The target was a ribosome-associated protein of the HPF/RaiA family, from Xanthomonadales. Its site combined a stretch of loop with neighbouring helices bearing many charged side chains and a few aromatic ones.

Target sequence: MSIETTVAFQGMSPSPALREDIQRHAARLARFAPRLQACDVTVRRNENRHRQGNHYLVRIRLTMPGRVFEAGDVALPDRRHEDPYLAAHDAFEAMRRQLEDHVRIERDRARVQPPASGSLPET

The starting design, a 69-residue minibinder: SLEEALLKAGGRPYARDGVQLSPRTEKALDELEDTVEELAFKASREESKRLWIEFYKVKNAAYEAAAAQ

This is the structural model for those sequences.
Amino acid sequence: MSIETTVAFQGMSPSPALREDIQRHAARLARFAPRLQACDVTVRRNENRHRQGNHYLVRIRLTMPGRVFEAGDVALPDRRHEDPYLAAHDAFEAMRRQLEDHVRIERDRARVQPPASGSLPET
Amino acid sequence: SLEEALLKAGGRPYARDGVQLSPRTEKALDELEDTVEELAFKASREESKRLWIEFYKVKNAAYEAAAAQ
């Protein structure tokens, strides 16, 4: 099941191929987060300060039940992000790491609260 | 040339628009991406970044080759 994924382009005309690639990333991410409700992505094109060409800033907002996650590389220009497809990839990788940390924290909380039967894990 | 550099600078996201990869190439790239994802997940942050840059160089080259046919 694919989730609702919205891609907005700022400072550039929409690219169908880039939108499709971002939608593919969102679909892959949904496999890690089956409770994911929505994925909103913004792609912003900026001109490089010190060289010819552009760099791309990709930000992601994920909506889950009772929680919103945000990720994106906006702090410093990065030569990797002269490629908009790599910029999108890096933003989704950052989001996946946040989700994995969230799942780990919730799992560790559940393990501190022992089950009623006192079950022991097997190897 | 300067003209080529300016066209490259303005056209990178649009270079894939309208370009079809063969089914064989698409499958190979998808499989490579899955492999890189597994390796990068276990790697340090620095090594993961290097793996992904190399993958995107390969994928970009595949689209450039397909566009030139």

The binder had three helices. The loop after helix 1 lay against target M12, S13, S15, P84 and Y85, helix 2 faced target R24, R28 and R96, and helix 3 met target R80, D83, Y85, L86 and H89. All structures here were predicted, and every binding outcome was computed from them rather than measured.

In trial 1, the Y14Q variant was predicted to bind about as well as the starting design, which remained the running best. Y14, in the binder's loop, had rested against target S13 and S15 and hydrogen-bonded to the S13 backbone. Glutamine made no lasting contact, but binder R16 gained a salt bridge to target D21, which may have offset the loss.

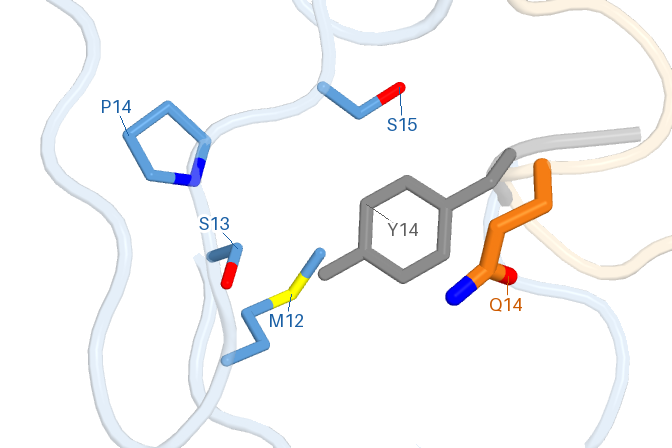
Y14Q is shown with the old side chain in gray, the new one in orange, and target M12, S13, P14 and S15 in blue. Dashes in these pictures mark polar contacts in a single prediction; only those that persist from model to model count as bonds in the text.

With D17G introduced in trial 2, predicted affinity fell sharply. This loop aspartate had hydrogen-bonded to target S15 and the backbone of A17, and the glycine variant could not be placed reliably on the target. A carboxylate suits the start of a helix, where backbone NH groups lack partners, and glycine probably left that need unmet.

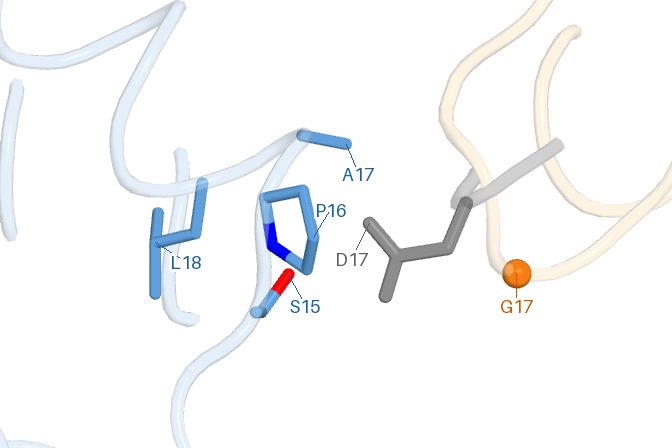
D17G is overlaid on the earlier design's pose, beside target S15, P16, A17 and L18.

For D17M in trial 3, computed affinity dropped far below that of the running best. Again no dependable binding mode emerged. Methionine supplied bulk but is a poor hydrogen-bond partner, suggesting that target S15 and A17 needed the aspartate's polar group.

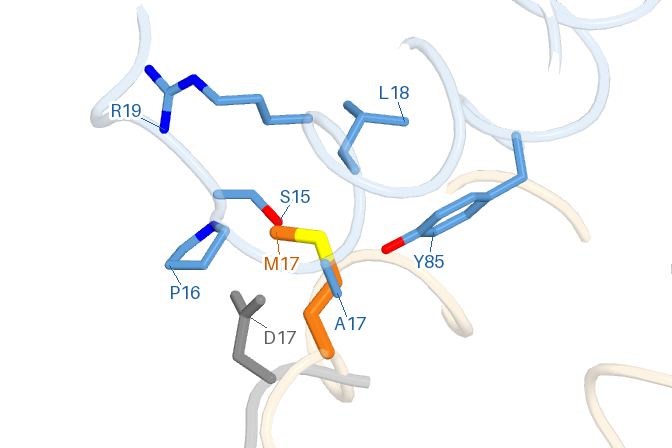
D17M is overlaid on the earlier design's pose, near target S15, A17 and Y85.

When it came to P13Y+K49E in trial 4, modelled binding got much worse. Binder P13 had nestled against target M12, Y56 and P84, with backbone hydrogen bonds to S15 and Y85, whereas K49 in helix 3 only grazed target R80. The variant's placement was uncertain. Losing the proline seemed the likelier cause, but this trial did not separate the changes.

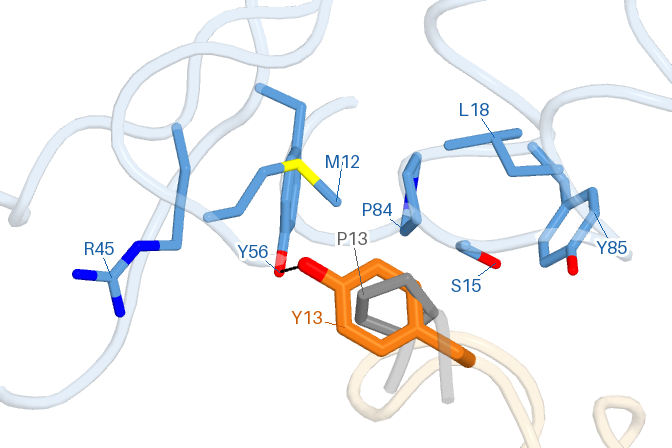
P13Y is shown among target M12, S15, Y56, P84 and Y85.

In trial 5, the E33G variant was predicted to bind far worse. E33, in binder helix 2, had formed a salt bridge with target R24 and leaned on R28. With glycine, no convincing complex was found. The change removed a complementary charge and may also have loosened the helix, since glycine makes a backbone more flexible.

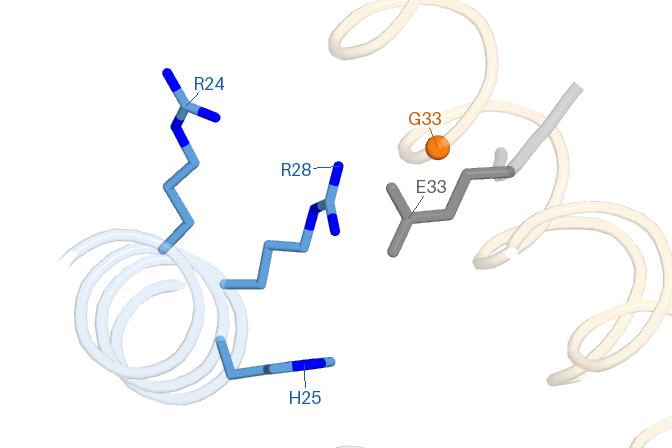
E33G is shown facing target R24, H25 and R28.

With A40I introduced in trial 6, expected affinity fell. The helix 2 alanine had made no consistent target contact, and isoleucine merely brushed target E93. A branched hydrocarbon offers little to a carboxylate, though so faint a contact did not clearly explain the decline.

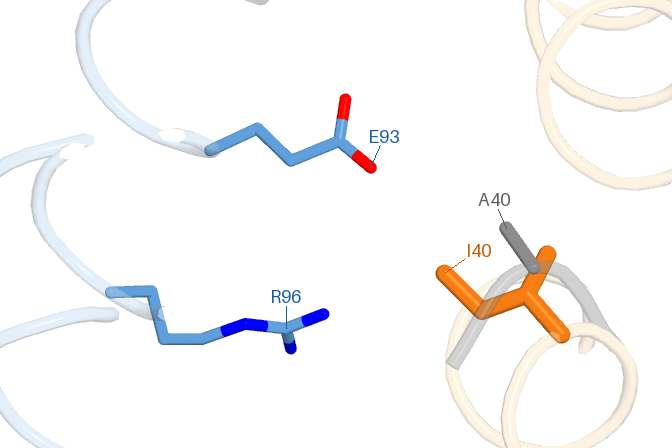
A40I is shown near target E93 and R96.

For R16L in trial 7, predicted affinity fell steeply relative to the running best. The binder's loop arginine had lain against target Y85, and the leucine variant had no well-defined position on the target. Arginine's long reach and flat, charged tip suit an aromatic ring, and a shorter hydrophobic side chain apparently could not substitute.

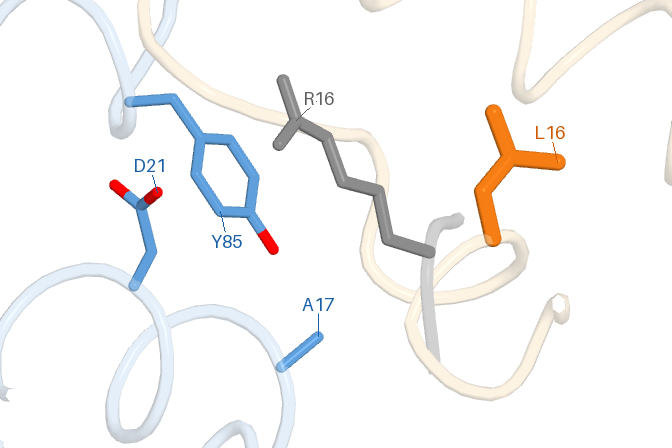
R16L is overlaid on the earlier design's pose, with target A17, D21 and Y85.

As for V58A in trial 8, modelled binding got better, and the variant became the running best. Neither side chain at this helix 3 position touched the target steadily, so the contacts did not explain the gain. An adjustment in the binder's own packing was one possibility.

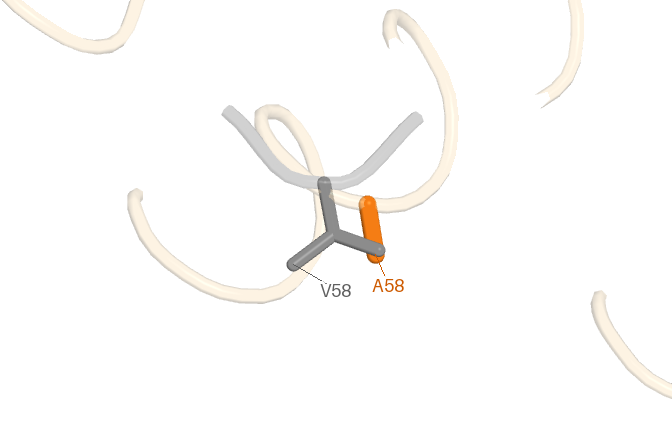
V58A is shown with no target residue close enough to be drawn.

In trial 9, the F41R variant was predicted to bind worse than the running best, which now carried V58A. F41, in helix 2, had only skimmed target E100 in that design. Arginine instead sat close to target R96 without forming a salt bridge to the target, so uncompensated repulsion was a plausible cause.

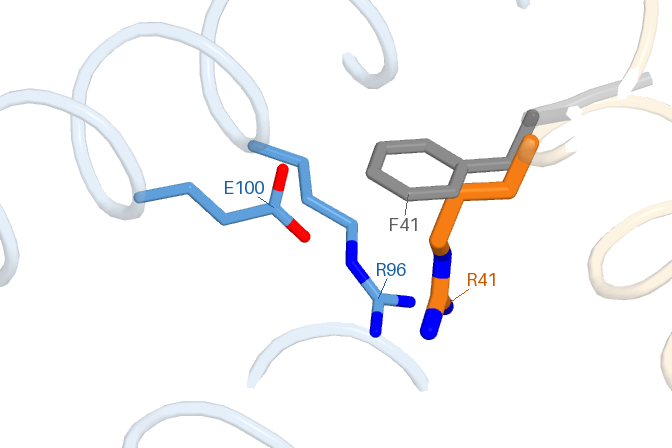
F41R is shown beside target R96 and E100.

With E37V introduced in trial 10, computed affinity dropped sharply. From binder helix 2, E37 had formed salt bridges to both target R28 and R96. The valine variant could not be positioned with confidence, probably because a short, uncharged side chain could pair with neither arginine.

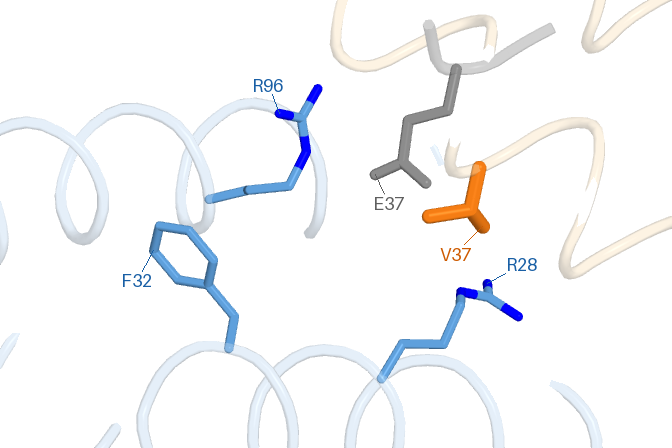
E37V is shown with target R28, F32 and R96.

For D30N in trial 11, predicted affinity fell far below that of the running best. There, D30 in helix 2 had formed a salt bridge with target R24, which asparagine scarcely touched. Binder L7 also lost its contact with target E82, and binder N60 its hydrogen bond to target D83. Because asparagine nearly matches aspartate in shape, the missing charge was the likely cause.

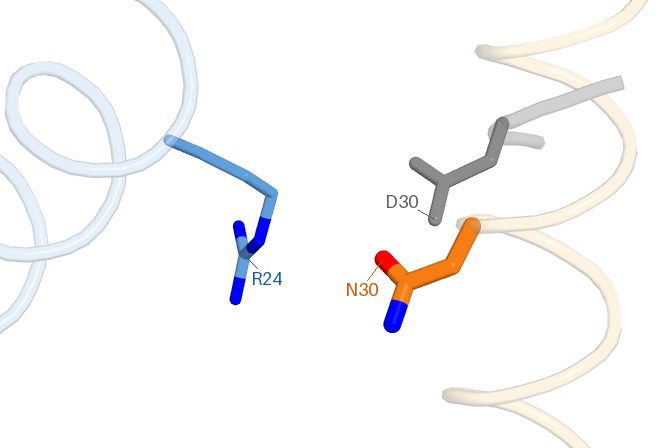
D30N is shown next to target R24.

When it came to N60L in trial 12, modelled binding got far worse. The helix 3 asparagine had hydrogen-bonded to target D83, and no reliable arrangement was found with leucine. Although similar in size, leucine cannot donate a hydrogen bond, which presumably left the target's carboxylate facing a nonpolar group.

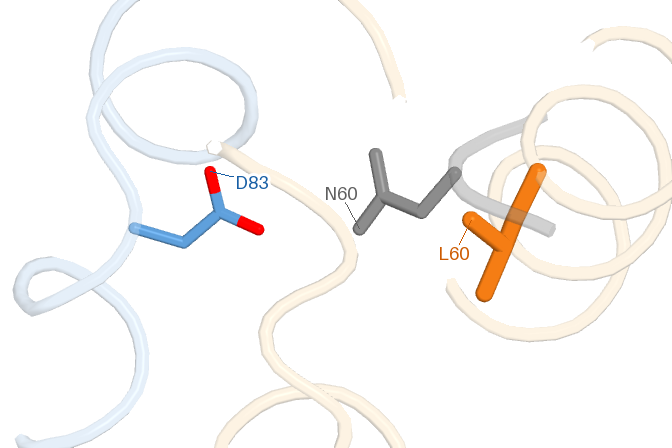
N60L is shown opposite target D83.

In trial 13, the R16Y+W52N variant was predicted to bind much worse. R16 in the binder's loop had rested on target Y85, and W52 in helix 3 on target H89. Once both were replaced, the binding mode became uncertain. Losing either the arginine or the broad tryptophan ring could have been responsible.

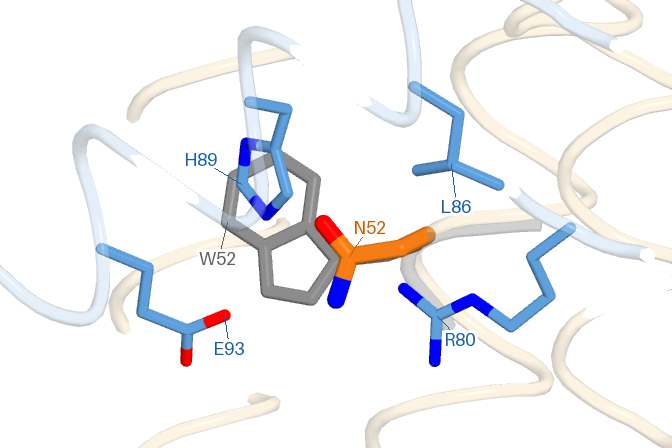
W52N is overlaid on the earlier design's pose, near target R80, L86, H89 and E93.

With A15Q introduced in trial 14, predicted affinity rose, and the change joined V58A in the running best. Neither residue at this loop position held a steady target contact, but the binder shifted. Its Y14 gained contacts with target E82, D83 and P84, while its L7 left target E82 and its P13 lost contact with target M12 and the backbone bond to S15. The benefit therefore appeared indirect.

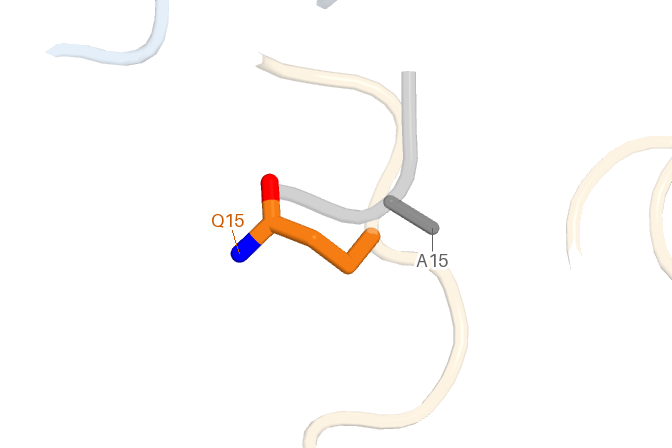
A15Q is shown with no target residue within drawing distance.

For F41R+K57I in trial 15, computed affinity rose above that of the running best, and both changes were carried forward. F41 had no longer made a steady contact. R41 lay against target R96, despite their like charges, and formed a salt bridge with target E100. Position 57, in helix 3, had no consistent target contact before or after.

The binder also moved: its E3 met target R79 and its L6 met target D83 and L86, while its E4 lost a salt bridge to R79 and its Y14 left E82 and D83. The E100 bridge might explain the contrast with trial 9, but A15Q and K57I were now present too, so neither new change could take sole credit.

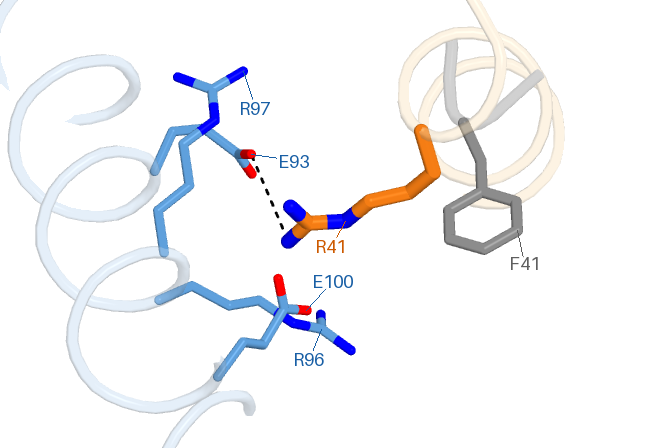
F41R is shown among target E93, R96, R97 and E100.

As for P13H in trial 16, modelled binding got much worse. In the running best, this loop proline had fitted against target M12, Y56 and P84, its backbone bonded to S15 and Y85. Histidine kept none of these contacts, and binder Y14 lost hold of target S13, as did binder L6 of target L86. Proline's compact ring probably both fitted the surface and held the loop in shape, consistent with trial 4.

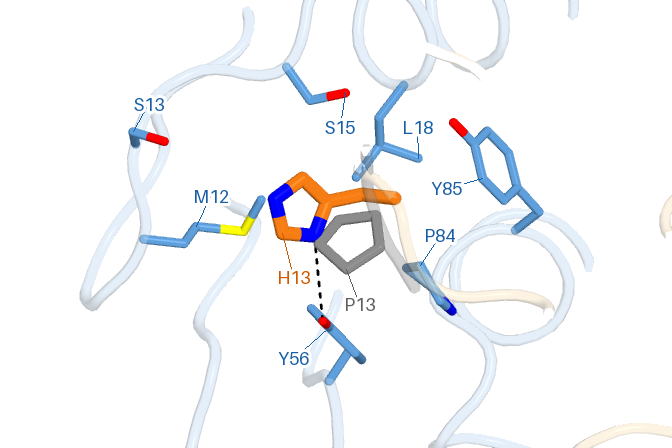
P13H is shown with target M12, S13, S15, Y56, P84 and Y85.

In trial 17, the D17L variant was predicted to bind far worse. The loop aspartate had still touched and hydrogen-bonded to target S15 and A17, and leucine gave no trustworthy placement. Like glycine and methionine, it lacked the carboxylate that this spot seemed to require.

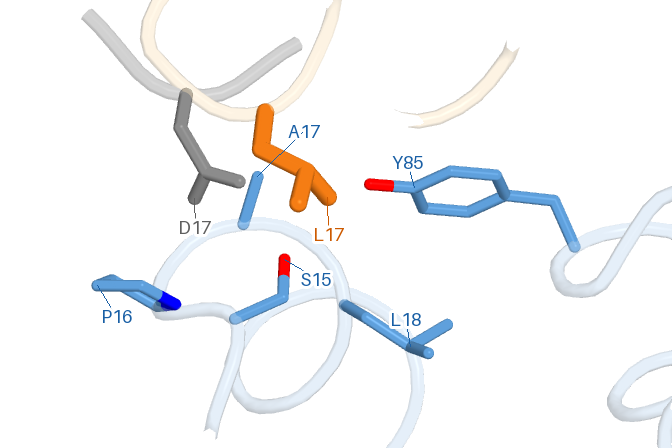
D17L is overlaid on the earlier design's pose, beside target S15, P16, A17 and Y85.

With L6F introduced in trial 18, expected affinity fell steeply. L6, in binder helix 1, had sat against target R80, D83 and L86. Phenylalanine kept D83 and L86 but lost R80, while binder L7 gained a contact with target R79. The rigid ring may have fitted less well, though these modest differences did not fully explain so large a drop.

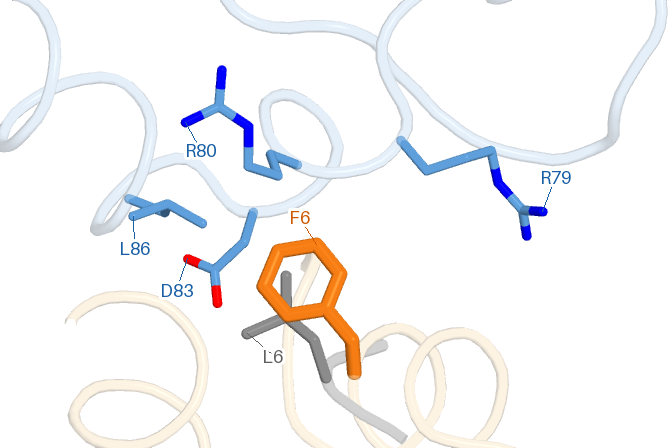
L6F is shown against target R79, R80, D83 and L86.

For R41D in trial 19, predicted affinity fell relative to the running best. Aspartate at this helix 2 position formed a salt bridge with target R96 but gave up arginine's packing against it and the bridge to E100. Binder L7 also picked up target R79. Reaching E100 apparently mattered more than relieving the repulsion, which also fitted trial 9, where arginine lacked that bridge.

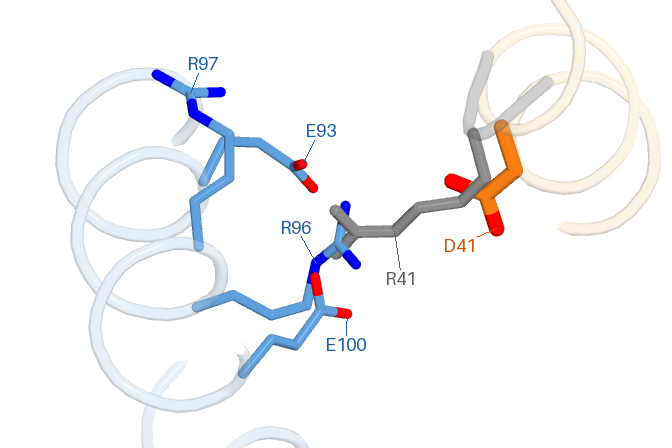
R41D is shown near target E93, R96, R97 and E100.

The best design overall came from trial 15 and carried A15Q+F41R+K57I+V58A. It was predicted to bind far better than the start, with a confidently modelled interface.

Final sequence: SLEEALLKAGGRPYQRDGVQLSPRTEKALDELEDTVEELARKASREESKRLWIEFYIAKNAAYEAAAAQ

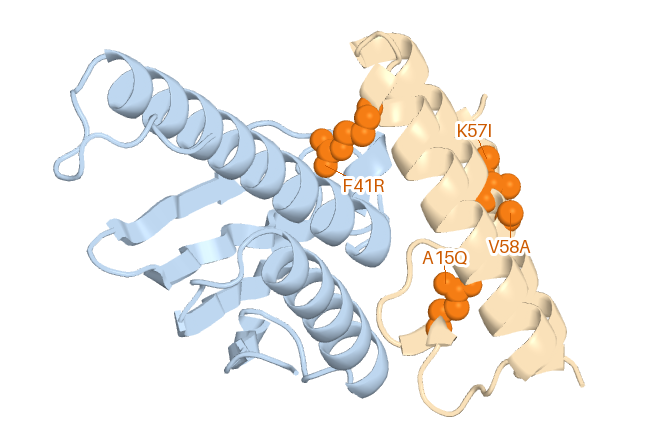
The whole final complex is shown with the target in pale blue, the binder in pale orange, and side chains that differ from the start as orange spheres.

The predictions favored a binder loop with proline at 13 against target M12, Y56 and P84, arginine at 16 on target Y85, and aspartate at 17 bonding to target S15 and A17. Binder position 14 was more forgiving, at least of glutamine in the starting design. Along helix 2 they favored acidic side chains at 30, 33 and 37, toward target R24, R28 and R96, although the D30 bridge was absent from the final model. Arginine at 41 was favored only in a setting where it reached target E100.

Around target D83, the predictions favored leucine at binder position 6 and a hydrogen-bonding asparagine at 60. The binder's aromatic W52 and Y56 together covered target Y85, L86 and H89, though neither was changed alone. Positions without direct contacts were worth varying, since A15Q and V58A each improved predicted binding. The changes to avoid were neutralizing the acids of helix 2, replacing the hydrogen-bonding side chains at 17 and 60 with nonpolar ones, and putting aromatic rings at 6 or 13.